The target was a thioredoxin family protein from Bacillaceae, possibly a single domain of it, with the sequence: MEIINDEKELSSMIKCDSRFIYFFTPMCGTCKLAHHFLTIVERLEMIPTIYTVDLNYVKSFADKWQIKSVPCLVYVHNGEVINKLYRFESVTNVYQFIENER

The starting binder was a nanobody (VHH), numbered sequentially along its chain: QVQLVESGGGLVQPGGSLRLSCVASGFTISGYLMNWFRQAPGKEREFVAGVFSSRGRAYYADSVKGRFTVSRDDAKNTVYLQMNSLKPEDTGVYYCKRIDLDRLEYLWGQGTQVTVSS

Predicted starting complex, target first:
């Protein structure tokens, strides 16, 4: 997973193409498990790059994209939010979210 | 008891086609990621194609994209690999792989030989 914690960089990166973006905060108790699920998924064949963002550094996106809680995995296409996942539940559920959106 | 058995391999001329099958026994393939790999002599196994569900998106290595089609029939407990426009570089043993995403456990089939030669 690649880390982006700069609003300008994140804004530029999402303008075209499709992206999976994982939002977390350091105070988030459930984010450790969510991160673990993502590390497993990224080792699978043909998984797109997942970007990791500490929501505290990109607060404008919390409001703009209506991110109501963390952990949150967002699928964005050409700057628009297409879908969000809040309850990761299992590696399988995270994989299916990625498969269904891309 | 729990196994994957590949079949449908053989000798074919360049430009030809083959359809591989991978039959699972001792478990149902529903809920598992099913991949195809291949191994040429003296080389490591390489990813070919994969699919998680019968209605889901399939994924392909660049070297086979547009020529190969992976599919699965969960009711028949079987995964397929349709191989078209075969090239000599497609020669190798083709393996089916079951991936249990939640347990990080893998099961390999025995393999089936594909030989593309003029």
């Amino acid at each position: 997973m690649e880390i982006i914690n700069d609003e300008k960089e994140l804004s530029s990166m999402i303008k075209c193409d499709s992206r999976f973006i994982y939002f977390f905060t350091p105070m988030c108790g459930t984010c450790k498990l969510a991160h673990h699920f993502l590390t497993i998924v990224e080792r699978l064949e043909m998984i797109p790059t997942i970007y990791t963002v500490d929501l505290n550094y990109v607060k404008s996106f919390a409001d703009k994209w209506q991110i109501k809680s963390v952990p949150c995995l967002v699928y964005v296409h050409n700057g628009e939010v297409i879908n969000k996942l809040y309850r990761f539940e299992s590696v399988t559920n995270v994989y299916q979210f990625i498969e269904n959106e891309r | 008891q729990v196994q994957l058995v590949e079949s449908g391999g053989g000798l074919v001329q360049p430009g030809g086609s083959l359809r591989l099958s991978c039959v699972a026994s001792g478990f149902t393939i529903s809920g598992y990621l099913m991949n195809w790999f291949r191994q040429a002599p003296g080389k490591e196994r390489e990813f070919v194609a994969g699919v998680f569900s019968s209605r889901g998106r399939a994924y392909y290595a660049d070297s086979v994209k547009g020529r190969f089609t992976v599919s699965r029939d969960d009711a028949k407990n079987t995964v397929y690999l349709q191989m078209n426009s075969l090239k000599p570089e497609d020669t190798g043993v083709y393996y089916c792989k079951r991936i249990d995403l939640d347990r990080l456990e893998y099961l390999w089939g025995q393999g089936t030989q594909v030989t593309v030669s003029s």

The site comprised helical target residues I40, R43, V91, T92, Y95, Q96, E99, N100 and E101, and loop residues L44, E45, M46, S90 and R102. All structures and outcomes were computed by structure prediction, and none was measured. Each variant was built from, and compared with, the best design so far, termed the reference.

Substituting F to S at position 52 and Y to D at position 59 was a probable impairment of predicted binding. In CDR2, F52 had packed against target T92, Y95 and Q96, while Y59 had contacted target M46 and E99 and hydrogen-bonded to R102. The variant could not be placed confidently. Losing both rings, or bringing an acid near target E99, may have been responsible.

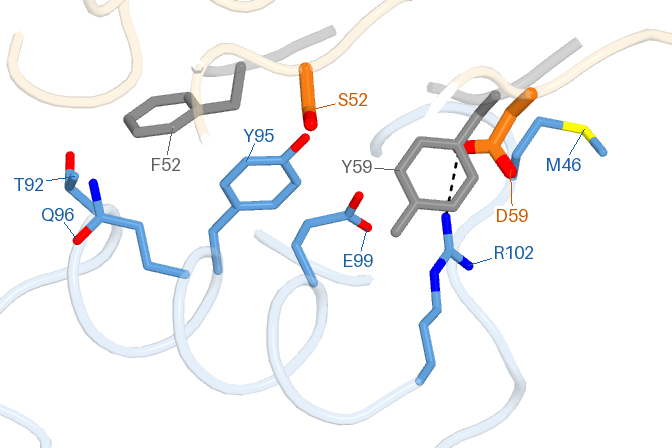
Y59D and F52S near target M46, T92, Y95, Q96, E99 and R102, with old side chains gray, new ones orange and target residues blue. Here and below, any dashes link polar atoms that lie close in one sampled model; some don't hold up in repeat predictions, and the text doesn't count them.

With A to S at position 58 and Y to Q at position 59, the binder was predicted to bind more tightly. Neither residue at 58 touched the target consistently. Q59 gave up target M46 but hydrogen-bonded to both E99 and R102, plausibly because an amide can donate to an acid and accept from an arginine. Binder L101 also lost contact with target V91. This variant became the reference.

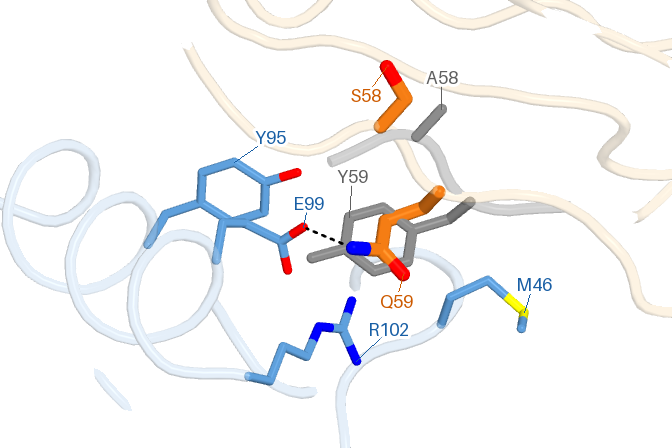
Y59Q and A58S with target M46, Y95, E99 and R102.

The computed verdict on R to N at position 57 with D to G at position 102 was reduced binding. Binder R57 had hydrogen-bonded to the backbone of target R102. Binder D102, in CDR3, had hydrogen-bonded to the backbones of target V91 and T92 and to the T92 side chain. Neither replacement kept a stable contact and the pose changed, suggesting a loss of polar anchoring.

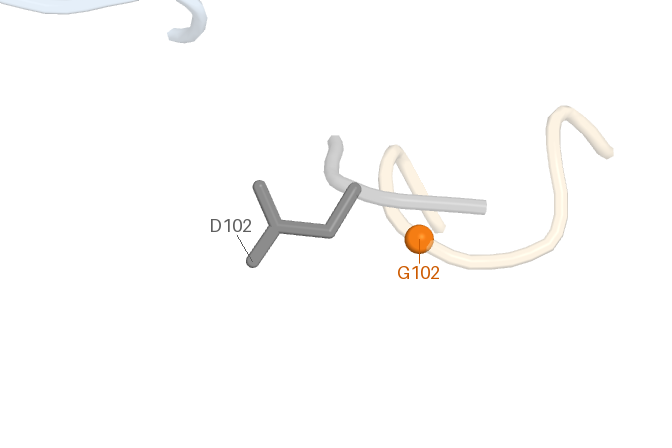
D102G, with the old binder laid onto the new pose and no target residue near enough to draw.

Under R to L at position 57 and L to W at position 101, predicted affinity fell sharply. No reliable pose emerged. Leucine could not reproduce the side-chain hydrogen bonding of arginine, and tryptophan may have been too large where binder L101, in CDR3, had met target L44 and Y95.

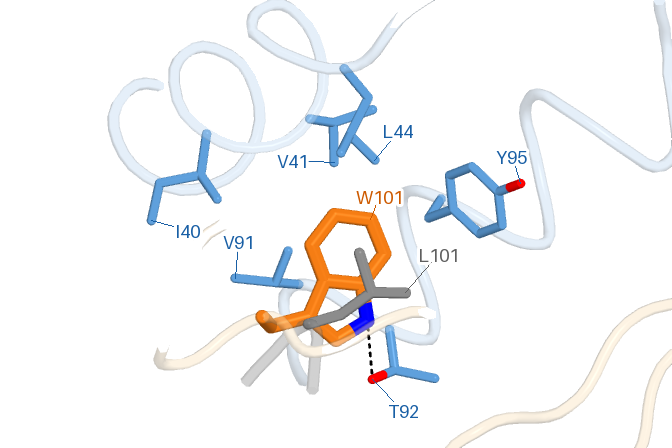
L101W with target I40, V41, L44, V91, T92 and Y95.

The variant with Q to Y at position 59 was modelled to engage the target far less strongly than the reference did. Its pose was uncertain, supporting the value of the glutamine's bonds to target E99 and R102. Tyrosine had nevertheless been accommodated in the starting design, which differed only at position 58, and the contacts did not explain that discrepancy.

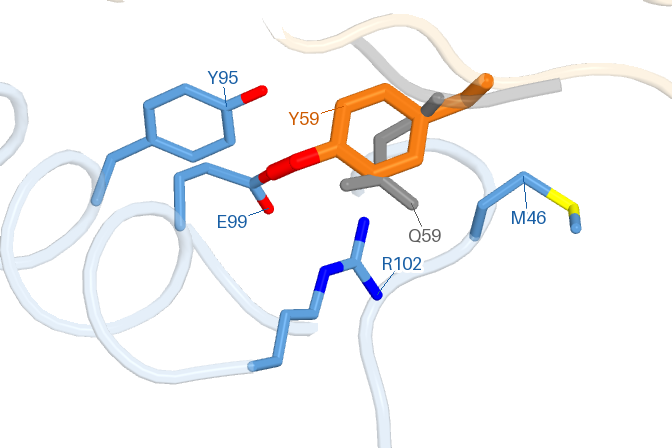
Q59Y with target M46, Y95, E99 and R102.

By the model's reckoning, F to N at position 52 with D to S at position 102 made a much weaker binder. No dependable complex was obtained. The pair removed both the ring lying against target T92, Y95 and Q96 and the carboxylate bonded to V91 and T92, so the loss could not be assigned to either.

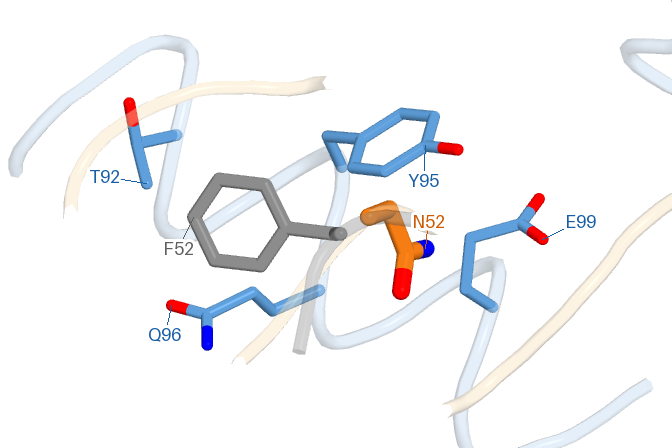
F52N overlaid on the reference pose, with target T92, Y95, Q96 and E99.

Substituting D to N at position 102 probably impaired binding, according to the prediction. Asparagine kept a hydrogen bond to target T92 but lost those to the V91 and T92 backbone. As the two side chains are similar in size, the charged carboxylate appeared to matter: both its oxygens can accept bonds from backbone NH groups exposed at the start of a helix.

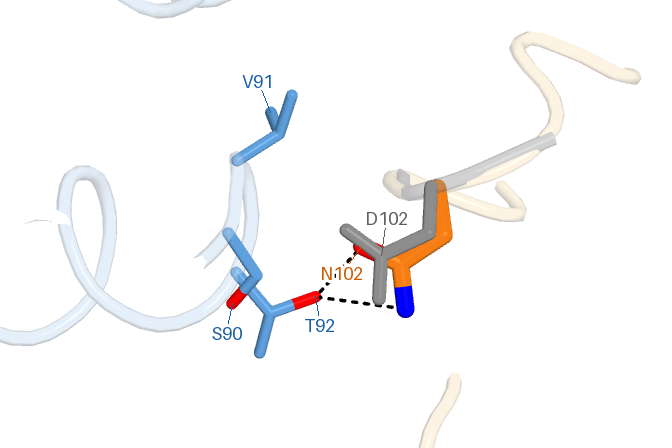
D102N with target S90, V91 and T92.

With L to V at position 104, the binder was expected to hold the target more tightly. Both residues packed against target I40 from CDR3, so that contact did not explain the gain. The shorter side chain may have let the loop settle closer, since binder L101 now also reached target V91 and T92. Valine was carried forward.

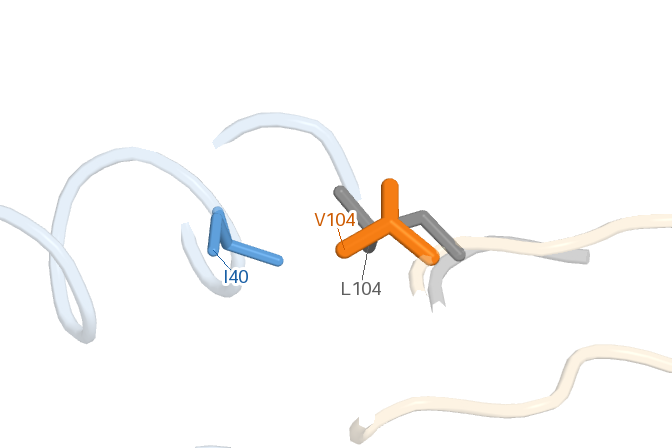
L104V with target I40.

For R to K at position 57 with L to M at position 101, the predicted verdict was improved binding. Lysine retained the hydrogen bond to the target R102 backbone, and methionine retained the packing against target L44, V91, T92 and Y95. Flexible methionine may have fitted this largely hydrophobic patch better, although the contacts were unchanged and neither substitution was isolated. Both entered the reference.

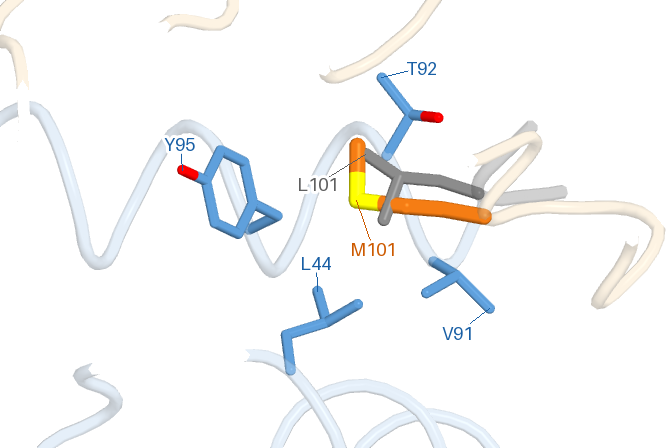
L101M with target L44, V91, T92 and Y95.

Under Q to Y at position 59 and D to H at position 102, computed affinity dropped steeply. In the current reference, binder Q59 had packed against target M46, E99 and R102 and hydrogen-bonded to E99. Without that amide and the carboxylate at target V91 and T92, the model found no convincing pose, in line with the earlier single substitutions at these positions.

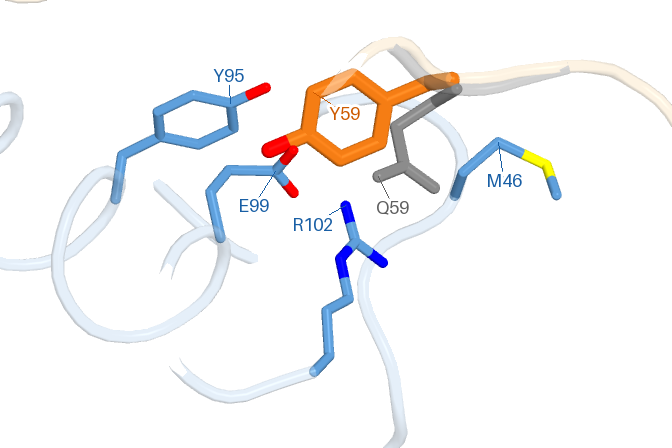
Q59Y overlaid on the reference pose, with target M46, Y95, E99 and R102.

The variant with L to V at position 33 and Q to Y at position 59 was predicted to engage the target much less strongly. Its placement was unresolved. Binder L33, in CDR1, had rested on target L44 and Y95, which valine may have been too short to reach. However, tyrosine at 59 had already been costly alone, leaving the effect of valine unknown.

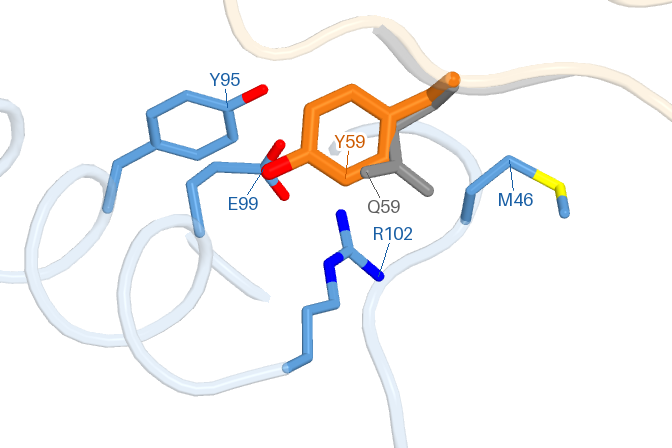
Q59Y laid onto the reference pose beside target M46, Y95, E99 and R102.

The model rated F to Y at position 52 with M to F at position 101 a far weaker binder. In an altered pose, binder Y52 kept target T92 but lost Y95 and Q96, while F101 added target I40 to the methionine's partners. The extra bulk at either position may have displaced the binder, and the wider reach of F101 did not compensate.

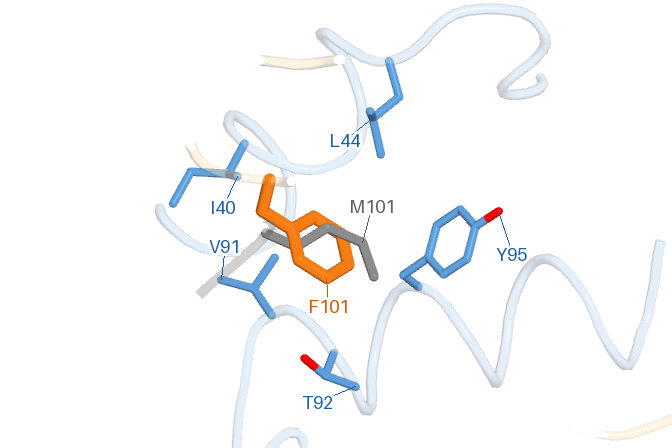
M101F with target I40, L44, V91, T92 and Y95.

Substituting M to L at position 101 and D to E at position 102 was a probable large impairment in the model. Leucine lost target V91, whereas glutamate kept the aspartate's hydrogen bonds and packed on V91 itself. Binder I99 gained contact with target L44. The longer acid may have shifted CDR3, but these modest changes did not account for the size of the loss.

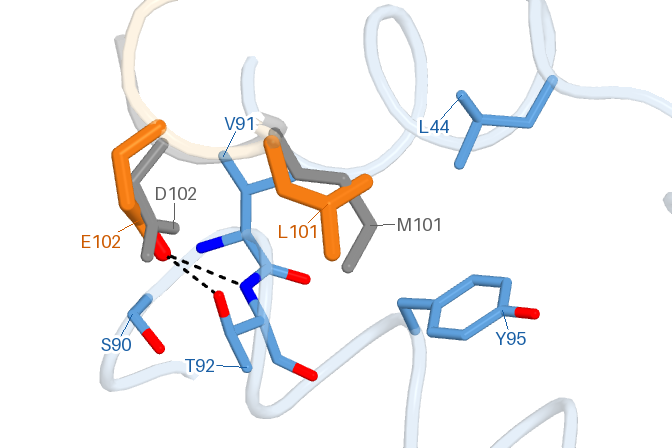
M101L and D102E with target L44, S90, V91, T92 and Y95.

With L to D at position 33 and D to N at position 102, predicted binding was much looser. The complex could not be modelled with confidence. Asparagine alone had been unfavorable, and aspartate at 33 probably added the cost of burying a charge against target L44 and Y95.

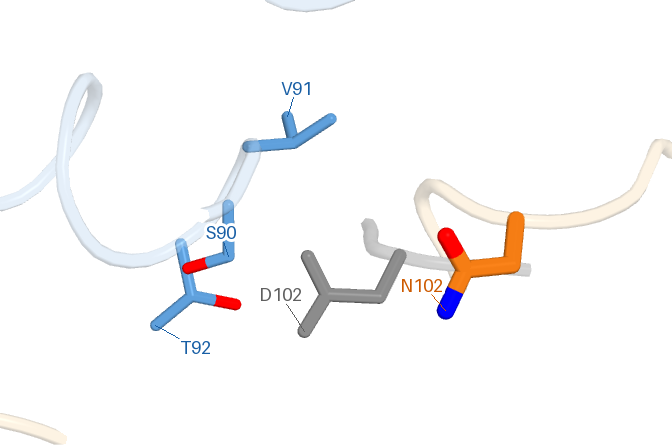
D102N overlaid on the reference pose, with target S90, V91 and T92.

The modelled verdict on L to W at position 33 with Q to R at position 59 was greatly reduced binding. No trustworthy pose resulted. Tryptophan may have crowded target L44 and Y95, while arginine, although complementary to target E99, would have brought positive charge close to target R102.

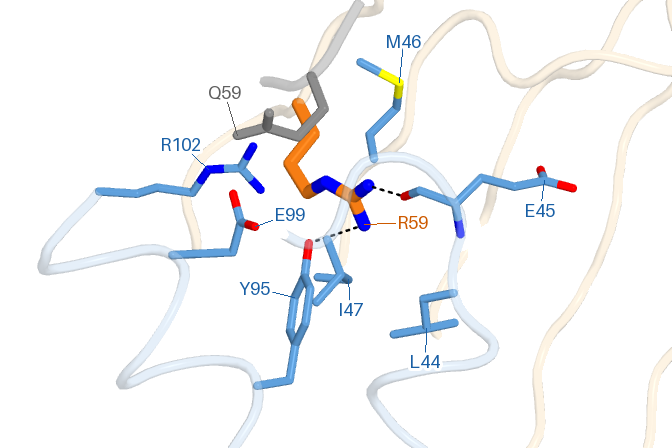
Q59R with target L44, E45, M46, I47, Y95, E99 and R102.

Under K to L at position 57 and V to L at position 104, expected affinity declined markedly. Binder L57 lost the bond to the target R102 backbone and instead bonded to target E99 through its own backbone. L104 still touched target I40, but reversed an earlier gain, so both substitutions may have contributed.

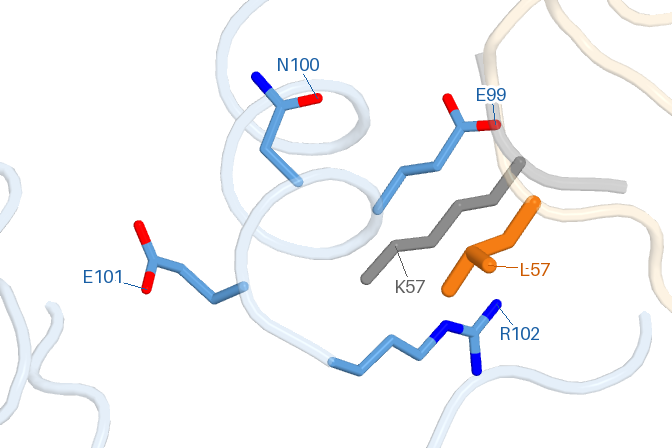
K57L with target E99, N100, E101 and R102.

The variant with K to Q at position 57 was computed to engage the target far less strongly than the reference did. Its position on the target was uncertain. Glutamine can donate hydrogen bonds, so the result suggested a need for the charge or reach of lysine at target R102, which ends the modelled chain next to acidic E99 and E101.

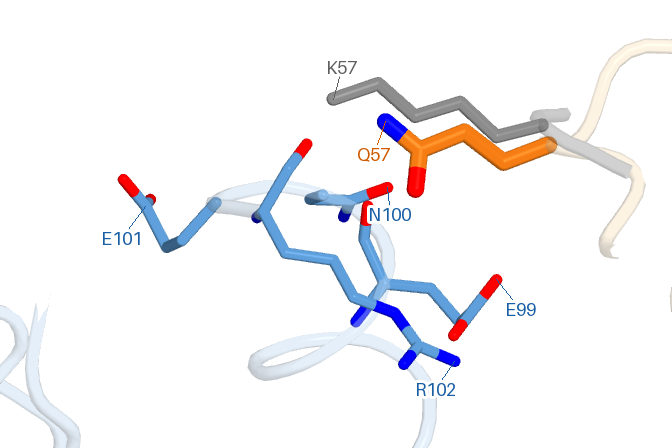
K57Q overlaid on the reference pose, with target E99, N100, E101 and R102.

By the model's estimate, F to P at position 52 with D to N at position 102 gave a much weaker binder. No well-defined pose was found. Proline removed the aromatic packing on target T92, Y95 and Q96 and may have distorted CDR2, alongside an asparagine already unfavorable alone.

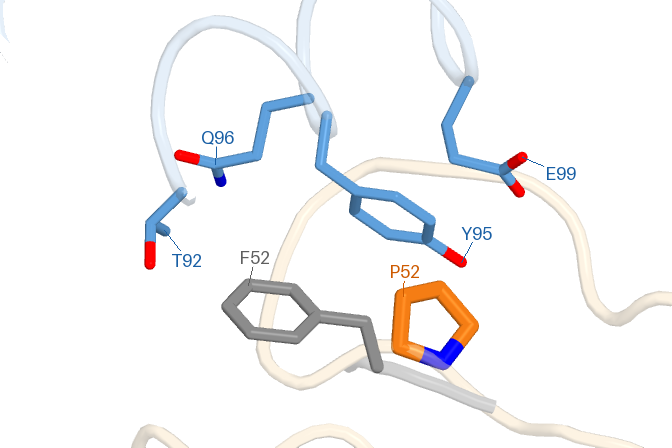
F52P overlaid on the reference pose, with target T92, Y95, Q96 and E99.

The best design carried R to K at position 57, A to S at 58, Y to Q at 59, L to M at 101 and L to V at 104. It was predicted to bind far better than the starting design, with a moderately confident interface, and had the sequence: QVQLVESGGGLVQPGGSLRLSCVASGFTISGYLMNWFRQAPGKEREFVAGVFSSRGKSQYADSVKGRFTVSRDDAKNTVYLQMNSLKPEDTGVYYCKRIDMDRVEYLWGQGTQVTVSS

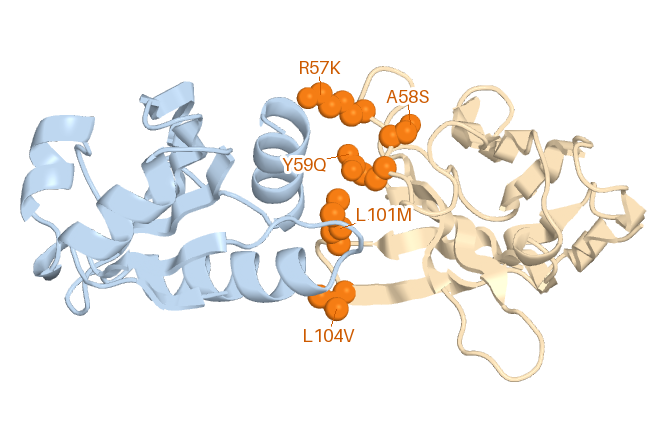
The final complex, with the target pale blue, the binder pale orange and side chains differing from the start as orange spheres.

Overall, the predictions favored moderately sized hydrophobic side chains around target L44 and Y95, flanked by polar anchors. The packing came from binder L33, F52 and M101, with V104 on target I40 and the unvaried framework residues F37 and F47 near target E45 and M46. Single substitutions supported aspartate at binder position 102 for target V91 and T92, glutamine at 59 for target E99 and R102, a long basic residue at 57 for the target's terminal backbone, and valine over leucine at 104. The predictions disfavored neutralizing 57 or 102 and restoring tyrosine at 59. Aromatic bulk at 101 and replacement of L33 or F52 also fared poorly, although these were examined only alongside other substitutions.